Nanobody variants against a DUF4440 domain-containing protein

A phenylalanine projecting from a helix marked the binding site on the target, a DUF4440 domain-containing protein from Actinomycetota. The site also took in largely hydrophobic strands and a loop bearing acidic residues. Nothing was tested at the bench; all structures and effects on binding were model predictions.

Target sequence: MTRSIEERLQALEDRLEIIELEATYARSFDERDGETWSSLFTADGVYQSRPVGDAPPLTFVQGRSALQAFCTDAAFAGIHFLHLPQLAFDGDRATARIHLEFHGDYAEDAGAPRLAMRGFYDVAYRRIEGSWLIAHRVTTAFDREQTTVLGYPTASALPAS

Starting nanobody (VHH) sequence: QVQLQESGGGLVQPGGSLRLSCAASGFIFSHHDMYWVRQAPEKGLEWVSTIDVIFGLPYYKDSVKGRFTVSRDNAKNTLYLQMNSLKPEDAAQYYCATAQGKGGKKIKYRGQGTQVTVSS

Folding the sequences together gives this model.
């Protein structure tokens, strides 16, 4: 059965809204804008790492206040690269898997290399009062490596300026 | 007031093992990346390991990978470093450390350290 024009337009708007939400997610976290980043979640939304077996997740953050502090306090100089979500909709609920890379610098004054992670998010969204929000986000590391970006040495290998 | 206190250092023979602990207080431990760094006499700080909170992953300096294991217990506000197959070049003062805020490439807080000595 062919959907109406109004139904097709709503489906496109829902997809675009979530795509823009994910762009805001990456930018706001990378800028440590905890107010914006936490506002992308439902009031009791959850960010967590994937648990191993029956162990609790190593990272578990729930609720806007905790999410805001988690983002604001993040101490890195790095960037998330998110791929487009492949979305599945069910009324006011949606899910996606989103592949990503993350590149971050830590402890540069002690000579740490840039760290890279490859993995994916499993995300559950809910539409609440006309807006799509993240209800639950699980990060899974698929691969990781340490690297010197663009071939530059770490700060510890450069002459003191 | 951020406080970090390392313990567990000592004297071991090459090939031996030690487990370092770091008790943390004065900040939300589970929200911060934690580092192990070390310093040999008359040398600069050297990064050893990171355990990050964004992905919950450990990272290691190449020379210790496979021999050292970093872990954290968020309920006890404690960071650990299991050091196996110790070598003379691992001898150093070991510090746990953290950074805070935007652009935290630099260590802002560390403890007084714990000494690891490896003698043949």
């Amino acid at each position: 059965m062919t959907r109406s024009i109004e139904e097709r337009l709503q489906a496109l708007e829902d997809r675009l809204e979530i795509i823009e939400l994910e762009a805001t997610y990456a930018r706001s976290f990378d800028e440590r804008d905890g107010e914006t980043w936490s506002s992308l979640f439902t009031a009791d939304g959850v960010y967590q790492s994937r648990p191993v077996g029956d162990a609790p997740p190593l990272t578990f953050v729930q609720g806007r206040s905790a999410l805001q502090a988690f983002c604001t306090d993040a101490a890195f100089a790095g960037i998330h690269f998110l791929h487009l979500p492949q979305l599945a909709f069910d009324g006011d609920r949606a899910t996606a898997r989103i592949h990503l890379e993350f590149h971050g610098d830590y402890a540069e004054d002690a000579g740490a290399p840039r760290l890279a992670m490859r993995g994916f998010y499993d995300v559950a969204y809910r539409r609440i009062e006309g807006s799509w929000l993240i209800a639950h986000r699980v990060t899974t590391a698929f691969d990781r490596e340490q690297t010197t970006v663009l071939g530059y040495p770490t700060a510890s290998a450069l002459p003191a300026s | 007031q951020v406080q970090l206190q390392e313990s567990g250092g000592g004297l071991v023979q090459p090939g031996g093992s030690l487990r370092l602990s770091c008790a943390a207080s004065g900040f939300i431990f589970s929200h911060h990346d934690m580092y192990w760094v070390r310093q040999a006499p008359e040398k600069g700080l050297e990064w050893v390991s990171t355990i990050d909170v964004i992905f919950g992953l450990p990272y290691y300096k190449d020379s210790v990978k496979g021999r050292f294991t970093v872990s954290r217990d968020n309920a006890k506000n404690t960071l650990y470093l299991q050091m196996n197959s110790l070598k003379p070049e691992d001898a150093a003062q070991y510090y746990c450390a953290t950074a805070q805020g935007k652009g935290g490439k630099k260590i802002k807080y560390r403890g007084q350290g714990t000494q690891v000595t490896v003698s043949s």

Residues were numbered sequentially along each chain, not by an antibody scheme. Initially, the binder's H31 in CDR1 and V53 in CDR2 met that phenylalanine, target F70. Binder I54 and F55 lay among hydrophobic side chains, while CDR3 and framework residue W47 contacted the target loop around Y106 to A110.

The first mutant, G101N in CDR3, was predicted to stabilize the complex. The glycine had only grazed target residues T72 to A75. The asparagine hydrogen-bonded to the backbone of target T72 and rested against D73, with which it also shared a main-chain hydrogen bond. This probably anchored CDR3 at the end of the helix, and binder K106 also gained a salt bridge to target E108. The mutant became the working design.

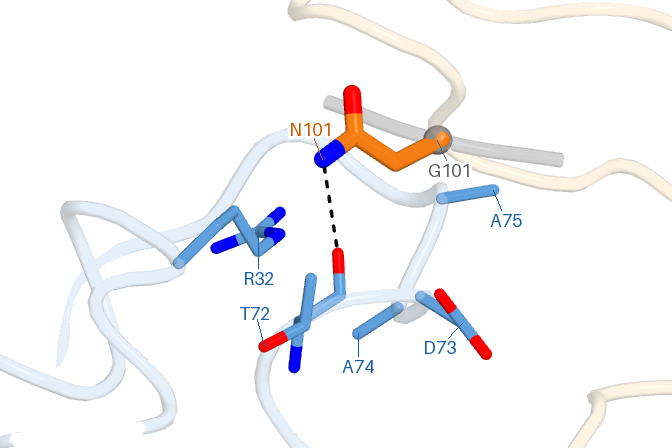
G101N near target R32 and T72 to A75, with the old side chain in gray, the new one in orange and target residues in blue. In every panel, a dashed line is a polar contact in that particular model; a bond that most other predictions lack is treated as absent in the text.

Q100R, at the adjacent position, was predicted to be neutral. Glutamine had made marginal contact with target D73 and A75, whereas arginine formed a salt bridge with D73. The cost of desolvating the charges and ordering a long side chain may have offset their attraction. Q100 was retained.

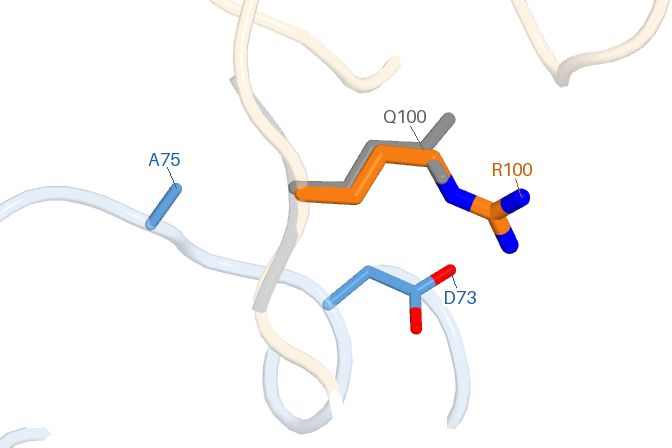
Q100R beside target D73 and A75.

N101L ranked lower than the working design. Leucine kept the main-chain hydrogen bond with target D73 and reached target R32, but it had no amide with which to bond to the T72 backbone. The position appeared to benefit more from a polar group than from hydrophobic bulk, and asparagine stayed.

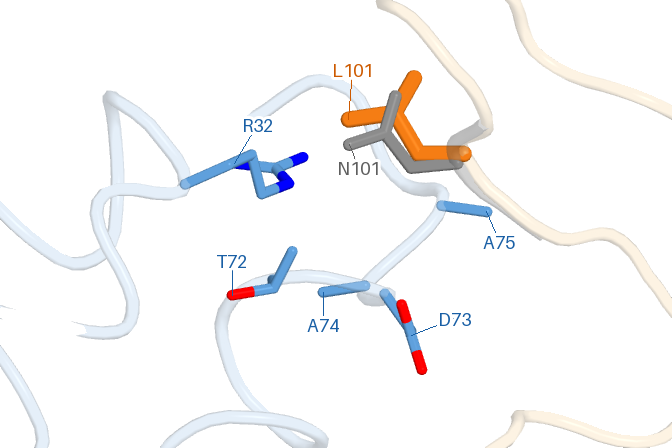
N101L with target R32, T72 and D73.

The CDR1 mutant H31K was expected to be a weaker binder. Histidine had lain against target V61, A66 and F70, while lysine only brushed A66. Binder H32 also lost its contact with target D73, and binder N101 its main-chain bond to that residue. A flexible, charged chain probably suited this nonpolar patch less well than a ring, and the change was dropped.

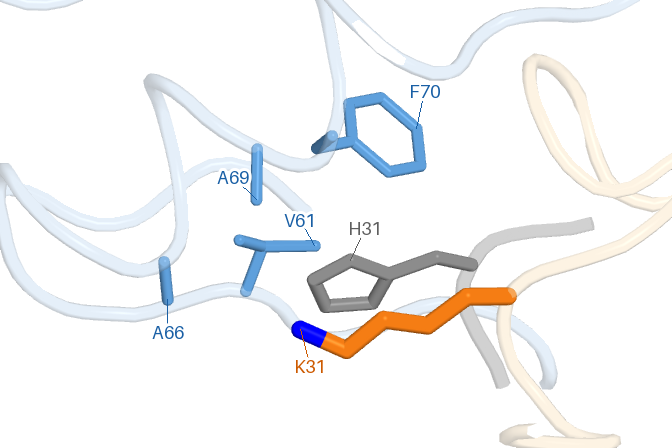
H31K with target V61, A66, A69 and F70.

H31F+N101G was predicted to be deleterious. Phenylalanine preserved the histidine's contacts and added target A69. Glycine, however, gave up the hydrogen bond to target T72, and the salt bridge from binder K106 to target E108 disappeared. Undoing G101N could account for the decline, so the effect of phenylalanine itself remained unresolved. Neither change was kept.

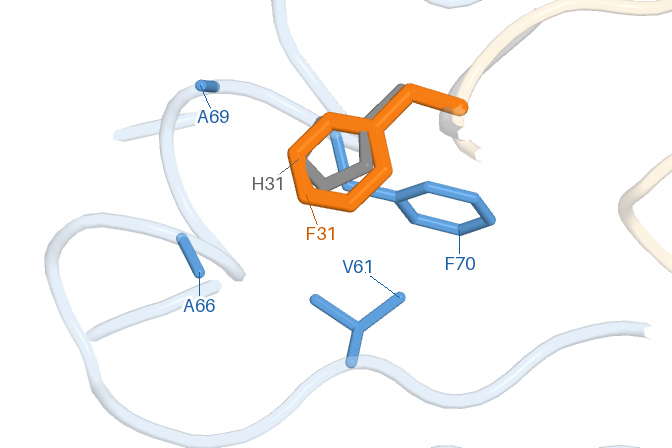
H31F with target V61, A66, A69 and F70.

I54P in CDR2 ranked about level with the working design. Isoleucine had contacted target F29, F70 and F76, with a backbone hydrogen bond to target Y47. Proline instead lay against target Y47, T59 and T139 and made backbone hydrogen bonds to S49 and T59, while binder V53 lost its own bond to T59. One set of interactions seemed to compensate for the other, and isoleucine remained.

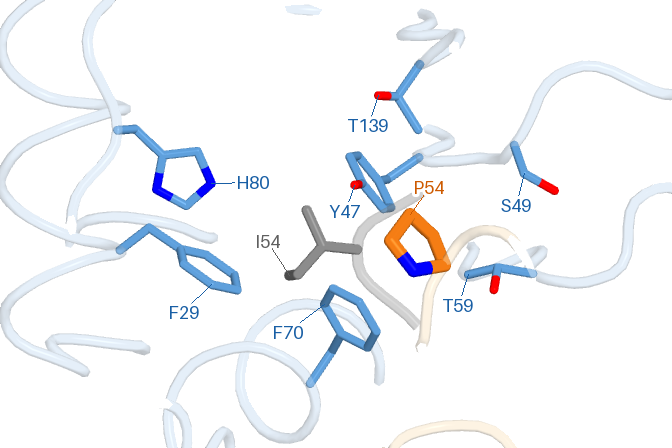
I54P among target F29, Y47, S49, T59, F70 and T139.

F55D was predicted to destabilize the complex. The phenyl ring had spanned target F102, M117, T139 and A141, of which aspartate reached only A141. A new hydrogen bond from binder D52 to target Y106 did not make up the difference. The likely penalty came from removing a large nonpolar surface and placing a charge against hydrophobic strands, and F55 was kept.

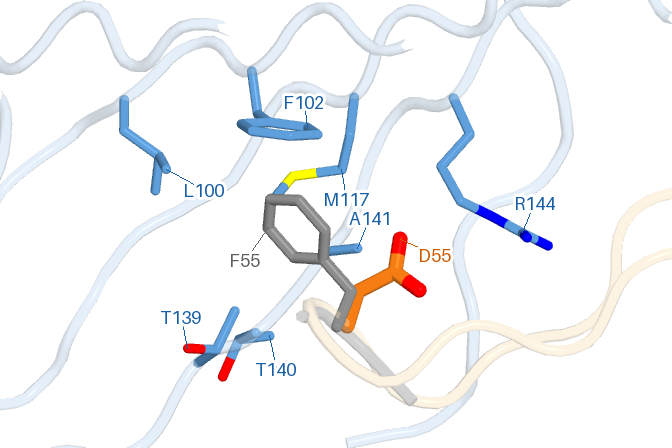
F55D with target L100, F102, M117, T139 and A141.

With V53L, the design ranked lower. Both residues touched target F70 and made a backbone hydrogen bond to target T59, so the contacts did not explain the result. The smaller, beta-branched valine may have fitted the loop better, and it stayed.

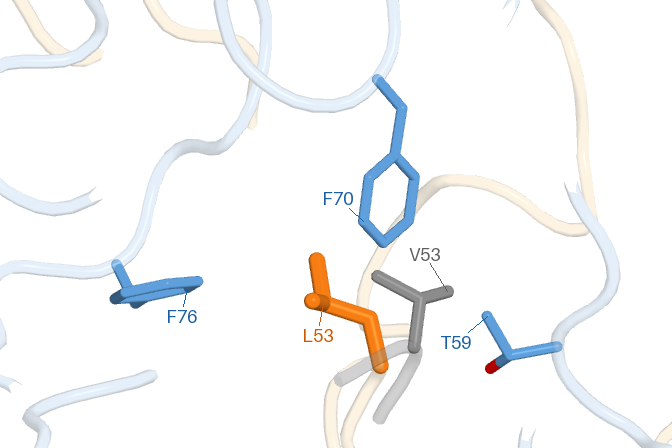
V53L near target T59, F70 and F76.

The CDR1 mutant Y35R was expected to be a stronger binder. Tyrosine had rested on target Y106 and A107, and arginine exchanged those contacts for a salt bridge with target D109. Binder K108 lost its own bridge to D109, and binder W47 lost its packing against target A110. Arginine at position 35 was plausibly the better-placed partner for this acidic loop. Y35R joined G101N in the working design.

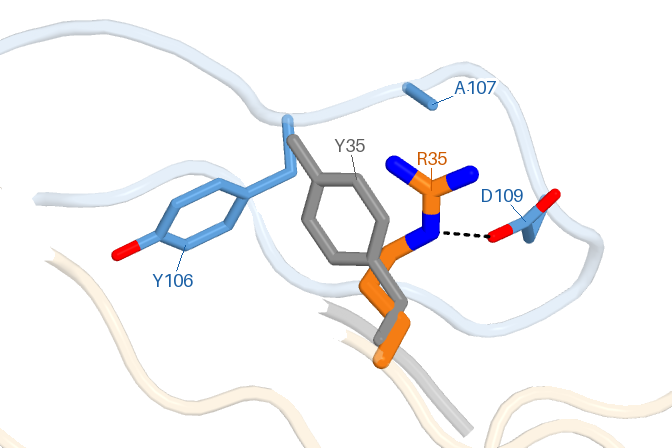
Y35R with target Y106, A107 and D109.

I51L+V53L was predicted to be deleterious relative to that design. Binder L51 still touched target L58, and binder L53 kept the valine's interactions while adding packing against target T59. Elsewhere, binder H31 parted from target V61, binder F55 from target A141, and binder N74 from the backbone of target L58. Because V53L had already ranked lower alone, the decline could not be assigned to I51L. The pair was discarded.

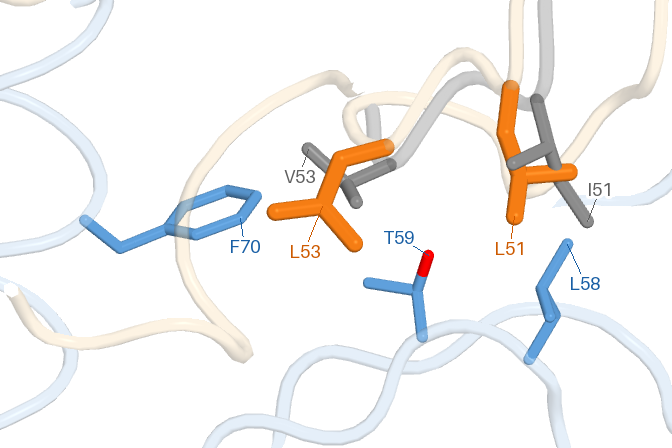
I51L+V53L near target L58, T59 and F70.

R35K+T50D ranked far lower than the working design. Lysine maintained the salt bridge to target D109, but aspartate scarcely reached target Y106, against which threonine had packed. The binder shifted on the target, and its H31, I51 and V53 lost contact with target A66, L58 and F70, respectively. A new carboxylate near an acidic loop may have been unfavorable, although neither change was examined alone. Both were set aside.

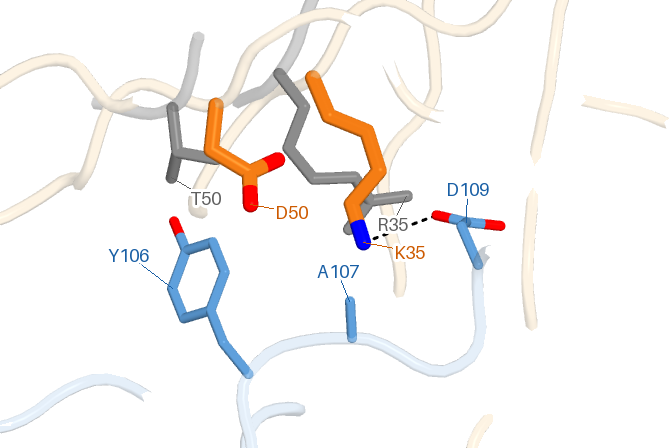
R35K+T50D with target Y106, A107 and D109.

I54L+Q100I was predicted to be beneficial. In the working design, binder I54 had contacted target F29 and F76. Leucine contacted these as well as F70 and F102, and preserved the backbone hydrogen bond to target Y47. Binder I100, like the glutamine before it, only skimmed target D73 and A75, while binder N101 gained contact with A75. Fuller packing of the aromatic pocket was a plausible explanation, but the two contributions were not separated. Both changes were carried forward.

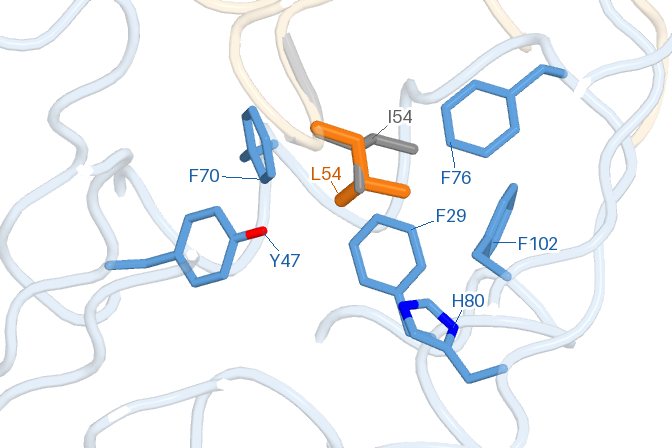
I54L among target F29, Y47, F70, F76, H80 and F102.

L57I left the predicted stability of the complex essentially unchanged. Either isomer lay against target A141, suggesting that this contact was insensitive to where the side chain branched. The working design kept leucine.

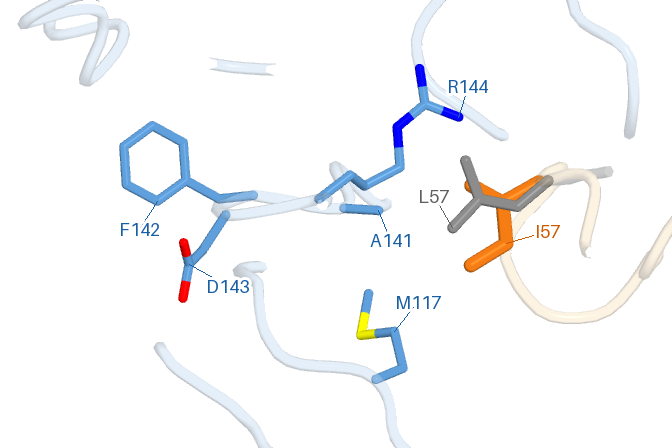
L57I near target M117 and A141 to R144.

Y59W was predicted to be neutral. Tryptophan covered target L115 as tyrosine had, and the contact between binder N101 and target A75 was lost. The larger ring found no additional partner, which may explain why it brought no advantage, and it was not adopted.

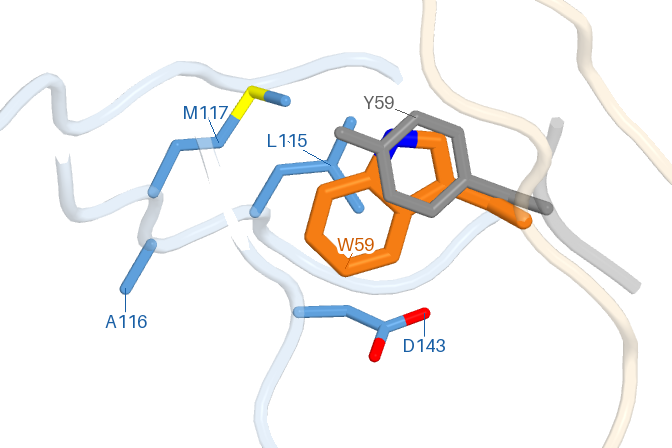
Y59W with target L115, A116, M117 and D143.

D52G+L57F ranked about the same as the working design. Glycine gave up the aspartate's hydrogen bond to target Y106 and made only a glancing contact with target T59. Phenylalanine kept the contact with target A141 and extended to Q146. A loss and a gain may have cancelled, or both may have mattered little. Neither change was retained.

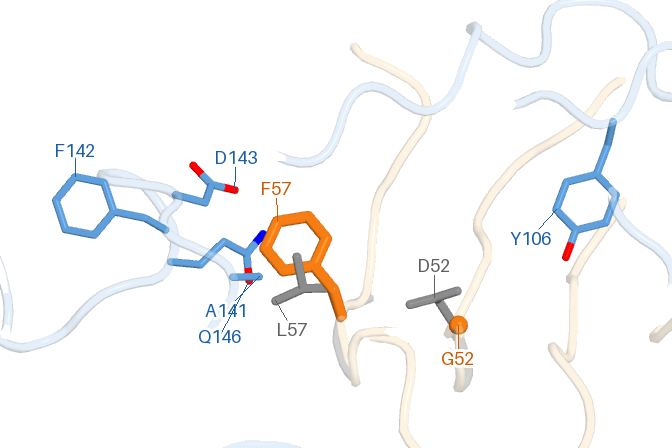
D52G+L57F with target Y106, A141, F142, D143 and Q146.

The best design of the series carried Y35R+I54L+Q100I+G101N. It ranked far higher than the starting nanobody, and its interface was predicted with confidence.

Final sequence: QVQLQESGGGLVQPGGSLRLSCAASGFIFSHHDMRWVRQAPEKGLEWVSTIDVLFGLPYYKDSVKGRFTVSRDNAKNTLYLQMNSLKPEDAAQYYCATAINKGGKKIKYRGQGTQVTVSS

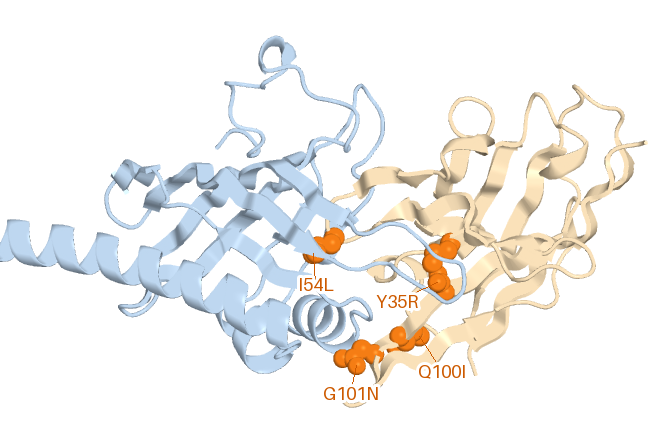
The whole final complex, with the target in pale blue, the binder in pale orange and the side chains of Y35R+I54L+Q100I+G101N as orange spheres.

Taken together, the predictions favored a hydrophobic CDR2 at the center of the interface. This meant a compact valine at binder position 53 against target F70, a nonpolar residue such as leucine at 54 among target F29, F70, F76 and F102, and phenylalanine at 55 across target L100, F102, M117, T139 and A141. The support for leucine came only in combination with Q100I. Around this core, the predictions favored a ring such as histidine at binder position 31, asparagine at 101 to bond with the backbone of target T72, and arginine at 35 facing target D109. Binder positions 57 and 59 accepted the other hydrophobic or aromatic residues tried, and an added salt bridge from position 100 brought no predicted gain.

The changes to avoid, on these predictions, were charged residues against the nonpolar patches (lysine at binder position 31, aspartate at 55), leucine at 53, loss of the amide at 101, and lysine at 35 combined with aspartate at 50.